Mutating a minibinder against a PHP domain-containing protein

Our target is a PHP domain-containing protein from Bacillota, or possibly one domain of it: MKLFADYHTHTLYSHGKGRVEDNVKAALKRGLEEVAITDHGPANPFVGIRGLKVLRKIKEEIYNCQKKYPSIKILLGLEANVITISGKLDISPRYIRELDLLLVGLHPGVIPGDSKSLINLTFKNWGSYFSQIIRKQVRFTNTLALINAVKRYPAHIVVHPGLKLSIDTPQLARICALRGVALEINSSHGEKTREYLKAALPGEVKFVINSDAHSPKEVGELEAGLDLAHSLGLEKERIINAR

We start from this 64-residue minibinder: MKLTKKEAYAMAALMAFYAKRYKDTMTPSTLEEFIELIKLFARSGGFSEEEIKKLVEKFKRKIN

Predicted starting complex, target first:
């Protein structure tokens, strides 16, 4: 199978090392038909975009790049953060309407929307590495937060779920299938995602193979994700960016 | 994984720093969850029960 798109890349607007144009040129060099600019949402205090207004600056850069490089489709997106157990994201509906792609992730380092979410989504997730009781508790709340976000928002992709967080992957996969949301196969993490993918394979959920590039040279580096998909017998019809 | 005493102390301080921004909406039940988690980090870091008591008291003062 051939992968024609990379839907998960970062720029200098969050903590990637390249400009929008640098990522676009790298995607062209790799022969991709589509590339998405999907910087971290603003709730990440260290690396997130400095407010949602930044999305309009990125949109202008995409517009200029699209004129300069008409042979590749350049998509505006965001790697939005789940900030509450109830599934709220760090992007408002006004800005969601400006996106081509909405990526959803659960990252323990973001600023949560309330104190219950602070303890359950941030500090208990860190505590789960040395307590099986905590690990079971966060499995429930992490899964609920992601499912609620997928139900509440027009999400396209859930990014690297289960990588560093305990989740009920079969349950998340079932809801994503019902909602038409793809689960990410993250090439930057490669083999580390095998057990999560094995748990997600049963059923009807679709997948997407992305780079999670933080530098232009990483854009379109999809081989680790593709190799993992092949080793698990995943057919191209279940991969939204495969032909 | 095991924490050092320094790491456990730093985690408790970080918890106090972030928890303070929610103090006006924090329920007594949620505060108890923070305290129990601080105790868990401290025990992992090798704190004695007397040291844990002092750490919890410091946390409570910092979030006021």
């Amino acid at each position: 199978m051939k992968l024609f798109a990379d839907y998960h890349t970062h720029t200098l607007y969050s903590h990637g090392k390249g400009r929008v144009e640098d990522n676009v040129k790298a995607a062209l060099k790799r022969g991709l038909e589509e590339v998405a600019i999907t910087d971290h949402g603003p709730a990440n205090p260290f690396v997130g975009i400095r407010g949602l207004k930044v999305l309009r600056k990125i949109k202008e850069e995409i517009y200029n790049c699209q004129k300069k490089y008409p042979s590749i489709k350049i998509l505006l997106g965001l790697e939005a953060n789940v900030i509450t157990i109830s599934g709220k994201l760090d992007i408002s509906p006004r800005y969601i309407r400006e996106l081509d792609l909405l990526l959803v992730g659960l990252h323990p380092g973001v600023i949560p929307g309330d104190s219950k979410s602070l303890i359950n989504l941030t500090f208990k997730n860190w505590g789960s590495y040395f307590s099986q009781i905590i690990r079971k508790q966060v499995r429930f709340t992490n899964t609920l937060a992601l499912i609620n976000a997928v139900k509440r928002y027009p999400a396209h992709i859930v990014v690297h779920p289960g990588l560093k967080l305990s989740i009920d992957t079969p349950q998340l996969a079932r809801i994503c299938a019902l909602r038409g949301v793809a689960l990410e196969i993250n090439s930057s993490h490669g083999e580390k995602t095998r057990e999560y993918l094995k748990a997600a394979l049963p059923g009807e959920v679709k997948f997407v193979i992305n780079s999670d590039a933080h530098s232009p040279k990483e854009v379109g580096e999809l081989e680790a994700g593709l190799d993992l998909a092949h080793s698990l017998g995943l057919e191209k019809e279940r991969i939204i960016n495969a032909r | 994984m095991k924490l050092t005493k320094k790491e456990a102390y730093a985690m408790a301080a970080l918890m106090a720093f972030y928890a303070k921004r929610y103090k006006d909406t924090m329920t007594p039940s949620t505060l108890e969850e923070f305290i129990e988690l601080i105790k868990l980090f401290a025990r992992s870091g090798g704190f004695s029960e007397e040291e844990i008591k002092k750490l919890v008291e410091k946390f409570k003062r910092k979030i006021n």

All the structures and binding outcomes here come from computer prediction, and none has been measured experimentally.

The site is a largely helical stretch of the target from P112 to I134, so residues numbered above 100 are always the target's, and the others are the binder's. It offers the nonpolar side chains of L118, I119, F123, W126 and F130, alongside polar S115 and charged K116 and K124. The binder meets it mainly with its first two helices. We compare each design with the parent sequence, meaning the best one so far.

We begin with L37Y, in the binder's second helix, where the leucine rests against the target's I119, F123 and K124. The mutation is computed to be strongly unfavorable. No reliable bound arrangement emerges, probably because a long, rigid tyrosine cannot fit the space that leucine fills.

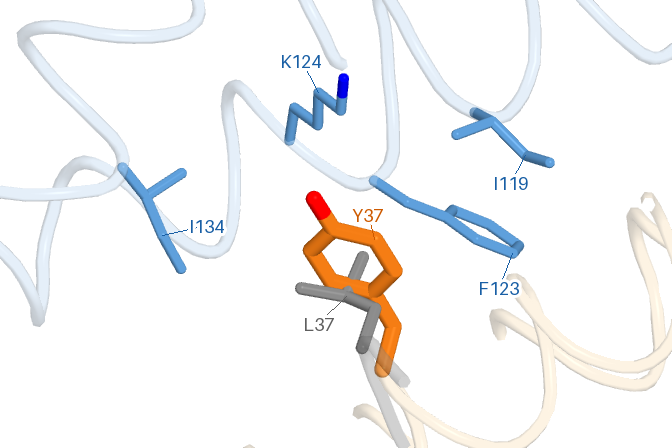
L37Y beside the target's I119, F123, K124 and I134, with the old side chain in gray, the new one in orange and target residues in blue. Each close-up shows one of several predicted models, with close polar atoms joined by dashes; the text goes by what most predictions agree on, which may be fewer bonds.

One turn along the helix, F41K replaces a ring that lies against the target's G127 and F130. This too is computed to be highly unfavorable, and the binder's placement becomes uncertain. Glycine has no side chain, so G127 likely leaves a hollow that suits a flat ring better than a flexible, charged lysine.

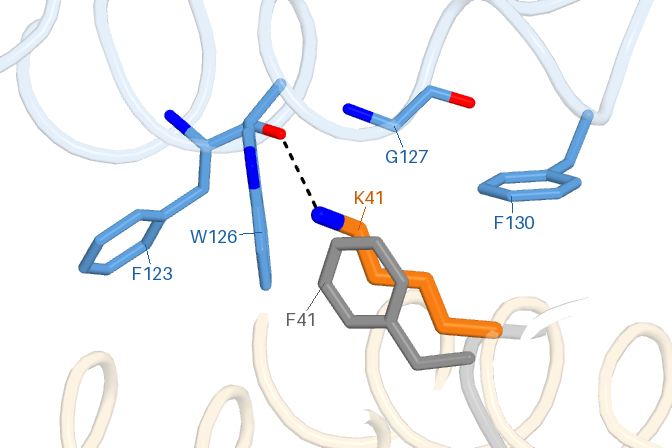
F41K with the target's F123, W126, G127 and F130.

Next comes Y18L/M26L/L40F. In the parent sequence, Y18 touches the target's L118 and F123, M26 touches S115, and L40 touches F130 and I134. Together the mutations are computed to be very unfavorable. With no dependable model of the complex and three changes at once, we cannot say which is responsible.

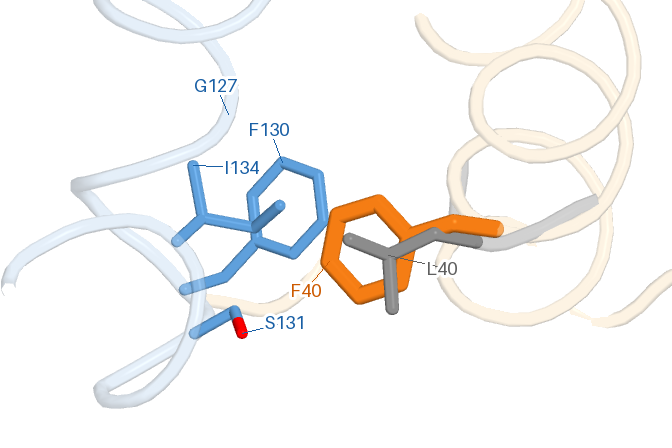
L40F, with the variant overlaid on the parent's pose, near the target's G127, F130, S131 and I134.

S44F enlarges a small residue of the second helix that contacts the target's F130. The computed effect is unfavorable, and the binder has no well-defined position. A nearby aromatic ring is no guarantee of stacking, and there may be too little room here for another.

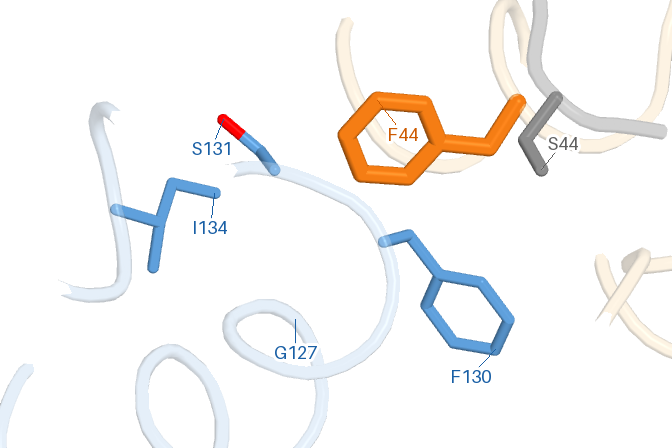
S44F alongside the target's G127, F130, S131 and I134.

In the first helix, M11Q changes a methionine that lies against the target's F123 and W126. It is computed to be strongly unfavorable, leaving no trustworthy complex. Glutamine is about as long as methionine, so the likely trouble is polarity: its amide would give up water for aromatic neighbors that offer few hydrogen bonds.

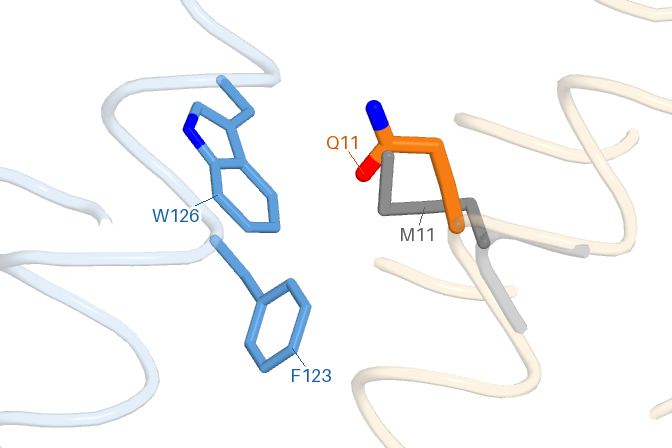
M11Q, superimposed on the parent's pose, with the target's F123 and W126.

We return to the ring over the target's G127 and F130 with F41A. The computed result is again very unfavorable, and the binder cannot be placed with confidence. Alanine brings no charge, which suggests that losing the ring's packing is damaging in itself.

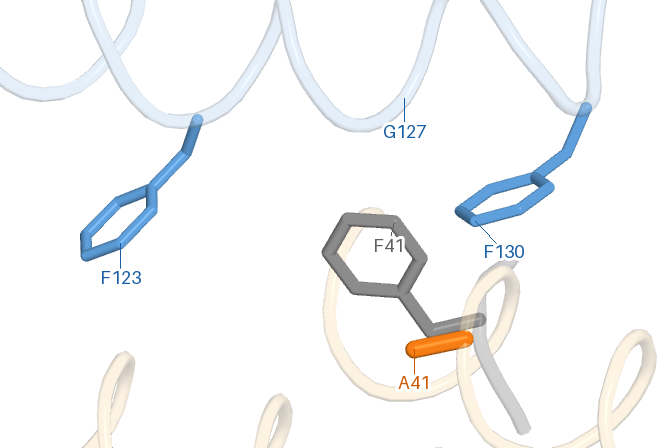
F41A facing the target's F123, G127 and F130.

K62A alters a lysine in the third helix that makes no lasting contact with the target. This one is computed to be neutral. Alanine makes no lasting contact either, which is presumably why little changes, and we keep the lysine.

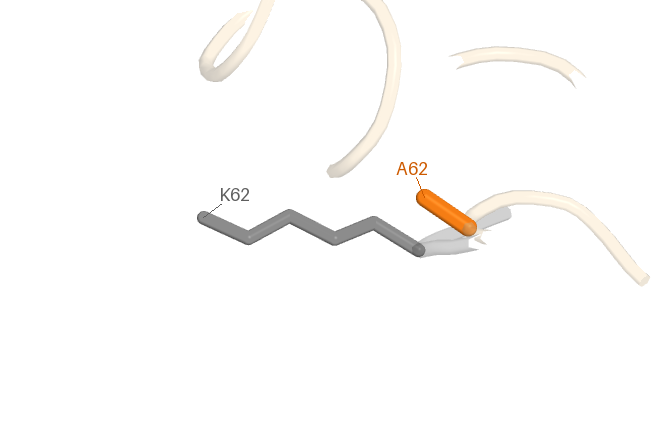
K62A, with no target residue near enough to be drawn.

Now consider Y22N. This tyrosine in the first helix hydrogen bonds to the backbone of the target's P112 and leans on D114, S115 and L118. Its replacement is computed to be highly unfavorable, with no settled binding mode. Asparagine can form hydrogen bonds, but it probably lacks the reach and broad surface of the ring.

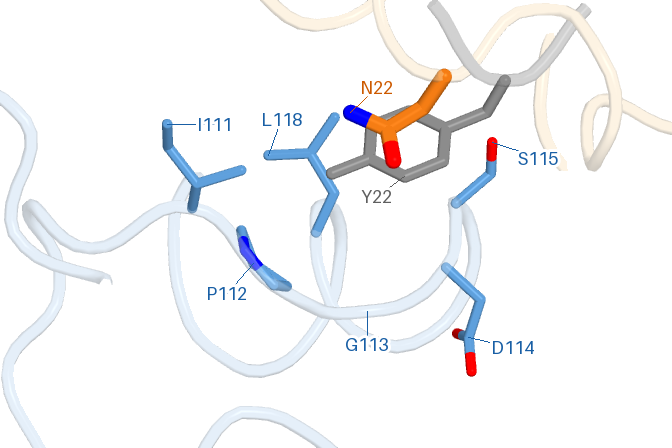
Y22N among the target's I111, P112, G113, D114, S115 and L118.

L37W revisits the leucine that meets the target's I119, F123 and K124. Tryptophan is computed to be strongly unfavorable and gives no convincing complex. Two large aromatics have now fared alike here, pointing to a limit on size or shape. Our parent sequence is still the starting one.

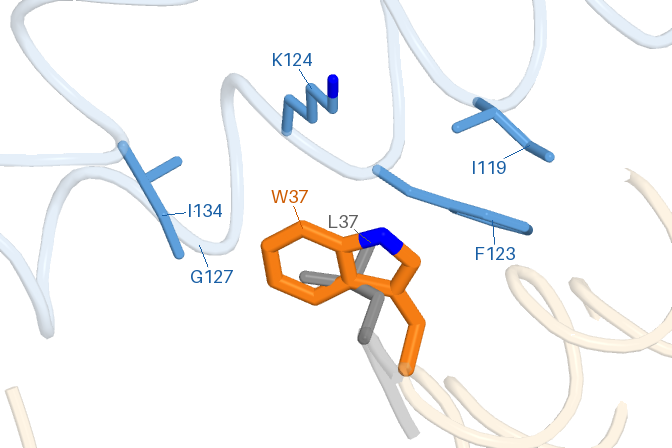
L37W with the target's I119, F123, K124, G127 and I134.

T30M changes a threonine in the second helix that touches the target's S115. It is computed to be favorable and enters the parent sequence. Methionine reaches K116 and I119, and the binder's T25 now hydrogen bonds to S115 through both backbone and side chain. Meanwhile L40 shifts from I134 to G127, and E33 loses its salt bridge to K116. Covering I119 and the hydrocarbon stem of K116, together with the new hydrogen bonds, plausibly outweighs that loss.

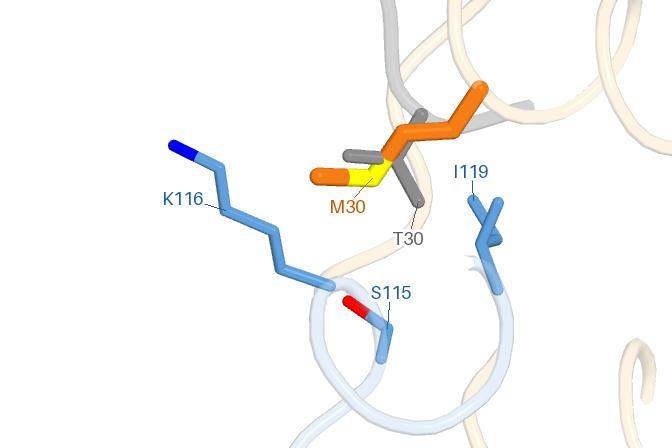
T30M next to the target's S115, K116 and I119.

At the binder's N terminus, M1S shortens a residue that contacts the target's F130 in this parent sequence. The computed effect is favorable, so we carry it forward. Serine touches F130 as well, and the contacts do not explain the gain.

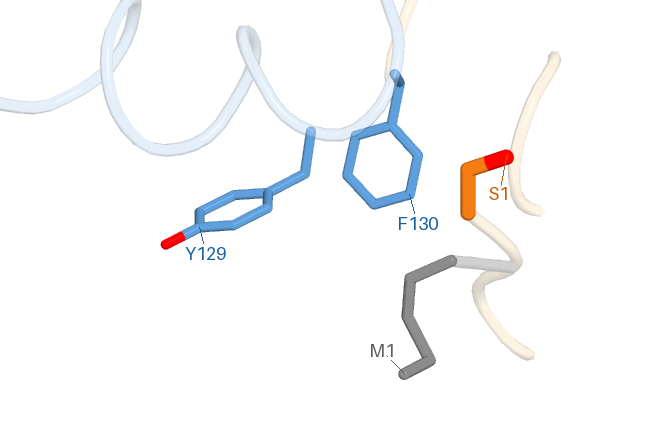
M1S near the target's Y129 and F130.

Close by, L3Q replaces a loop leucine that also sits against the target's F130. This mutation is computed to be unfavorable. Glutamine still reaches F130, but the binder's L14 loses touch with W126. A polar amide may be a poorer partner for the ring and may let the first helix shift, and L3 stays.

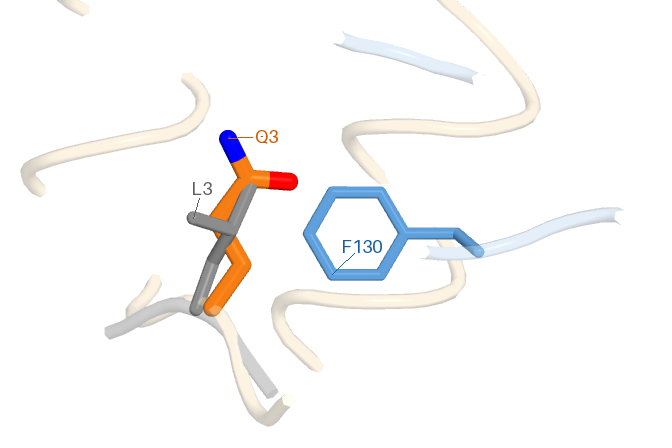
L3Q beside the target's F130.

F34I trims a ring in the second helix that meets the target's L118, I119 and F123. The design is computed to be favorable and becomes the parent sequence. Isoleucine keeps I119 and F123 and gives up L118. Elsewhere, M15 gains W126, while Y18 gains T122 and a hydrogen bond to the backbone of G109. M11 and L14 leave F123, and T25 loses its backbone hydrogen bond to S115. The smaller side chain seems to let the first helix settle differently against the target.

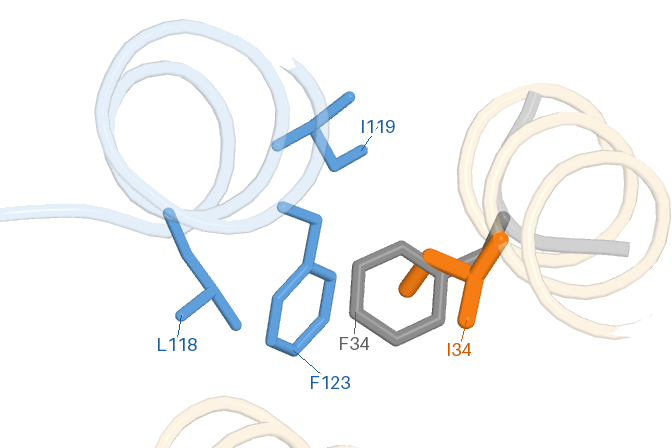
F34I with the target's L118, I119 and F123.

S1M/M30E/I34F restores two original residues and puts an acid at position 30. Beforehand, S1 touches the target's F130, M30 touches K116 and I119, and I34 touches I119 and F123. The combination is computed to be strongly unfavorable and is set aside. M1 still meets F130, but F34 retains only F123. E30 touches I119 and hydrogen bonds to S115, forming no salt bridge with K116, while T25 loses its hydrogen bond to S115 and M26 its contact there. Glutamate may displace those loop residues, but two favorable mutations are undone at the same time, so we cannot isolate its effect.

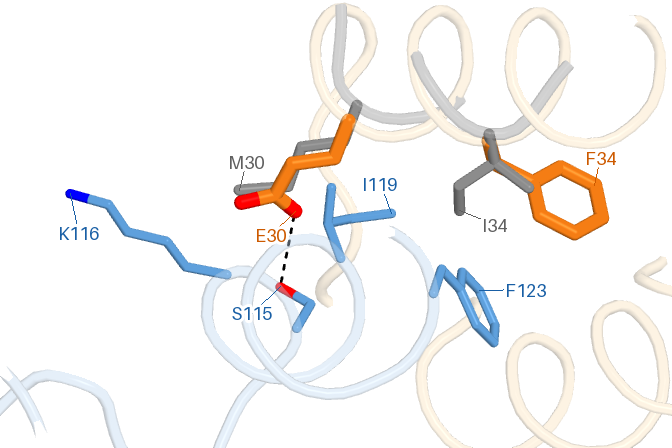
M30E/I34F against the target's S115, K116, I119 and F123.

We turn to Y18L/Y22F/S44N. In the parent sequence, Y18 hydrogen bonds to the target's backbone at G109 and touches I111, L118, T122, F123 and W126. Y22 hydrogen bonds to the backbone of P112 and lies against P112, D114, S115 and L118, while S44 touches F130. This set is computed to be favorable, and all three mutations are kept.

L18 has a smaller footprint, on L118 and F123. F22 preserves the tyrosine's packing without its hydrogen bond, and N44 stays on F130. T25 recovers its backbone hydrogen bond to S115, while M15 leaves W126 and R21 leaves I111. No single mutation can take the credit, but comparison with Y22N suggests that the ring matters more than the hydroxyl. Y18L also appeared in the unfavorable Y18L/M26L/L40F, so that result may reflect its companions or the different parent sequence.

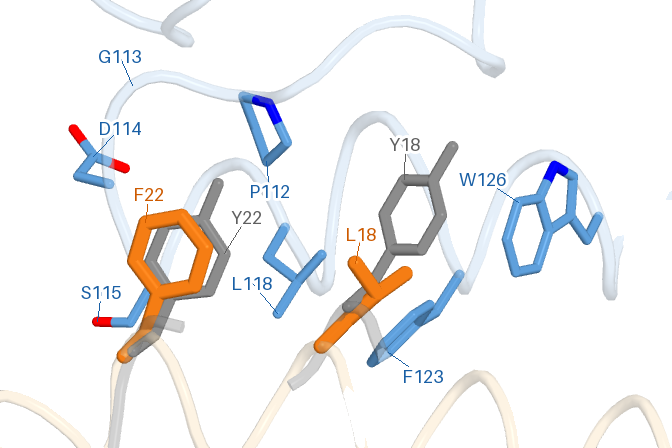
Y18L/Y22F with the target's P112, G113, D114, S115, L118, F123 and W126.

F41Y adds a hydroxyl to the ring that now contacts the target's W126, G127 and F130. The computed outcome is unfavorable, so phenylalanine remains. Tyrosine hydrogen bonds to the backbone of F123 and G127 and trades W126 for I134. Around it, L40 moves from G127 to I134, M15 gains W126 and M30 gains S115, but L37 loses F123 and T25 loses its backbone hydrogen bond. Making room for the hydroxyl and stripping it of water probably costs more than the new bonds return.

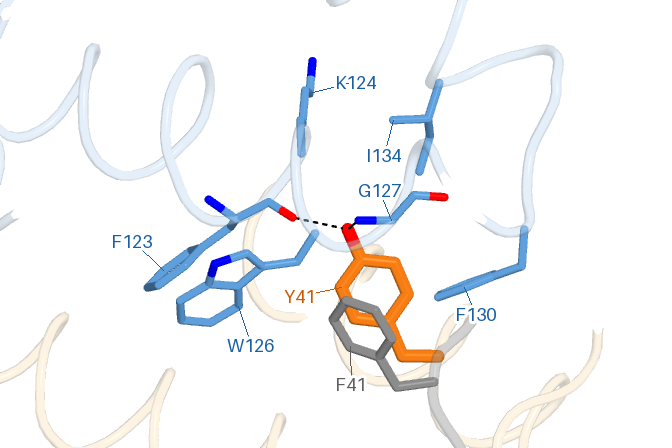
F41Y amid the target's F123, K124, W126, G127, F130 and I134.

The best design overall is therefore M1S/Y18L/Y22F/T30M/F34I/S44N, which has a confidently modelled interface and is computed to be far more favorable than the start. Its sequence is: SKLTKKEAYAMAALMAFLAKRFKDTMTPSMLEEIIELIKLFARNGGFSEEEIKKLVEKFKRKIN

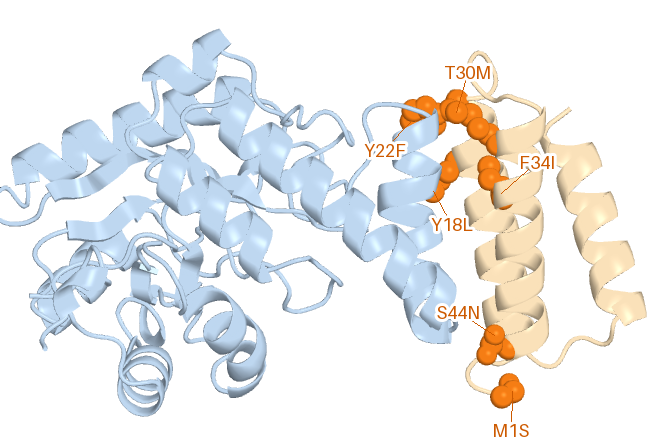
The whole final complex, with the target in pale blue, the binder in pale orange and the side chains that differ from the start as orange spheres.

So what does this target want from a binder? The predictions favor a closely fitted nonpolar face over its L118, I119, F123, W126 and F130. On the binder's second helix, that means methionine at 30, isoleucine rather than phenylalanine at 34, leucine at 37, and phenylalanine at 41 to cover the target's G127. On the first helix, they favor methionine at 11 and an aromatic ring at 22, and accept leucine at 18 in the company of F22 and N44. At the edges, they prefer serine at 1, leucine at 3 and a small polar residue at 44. The best model also has T25 hydrogen bonded to the target's S115 and E33 paired with its K124.

The predictions weigh against large aromatics at 37 or 44, against polar amides at 3, 11 or 22, and against removing the ring at 41 or adding a hydroxyl to it. On this surface, they tend to reward a nonpolar side chain of fitting size over extra bulk or an extra hydrogen bond.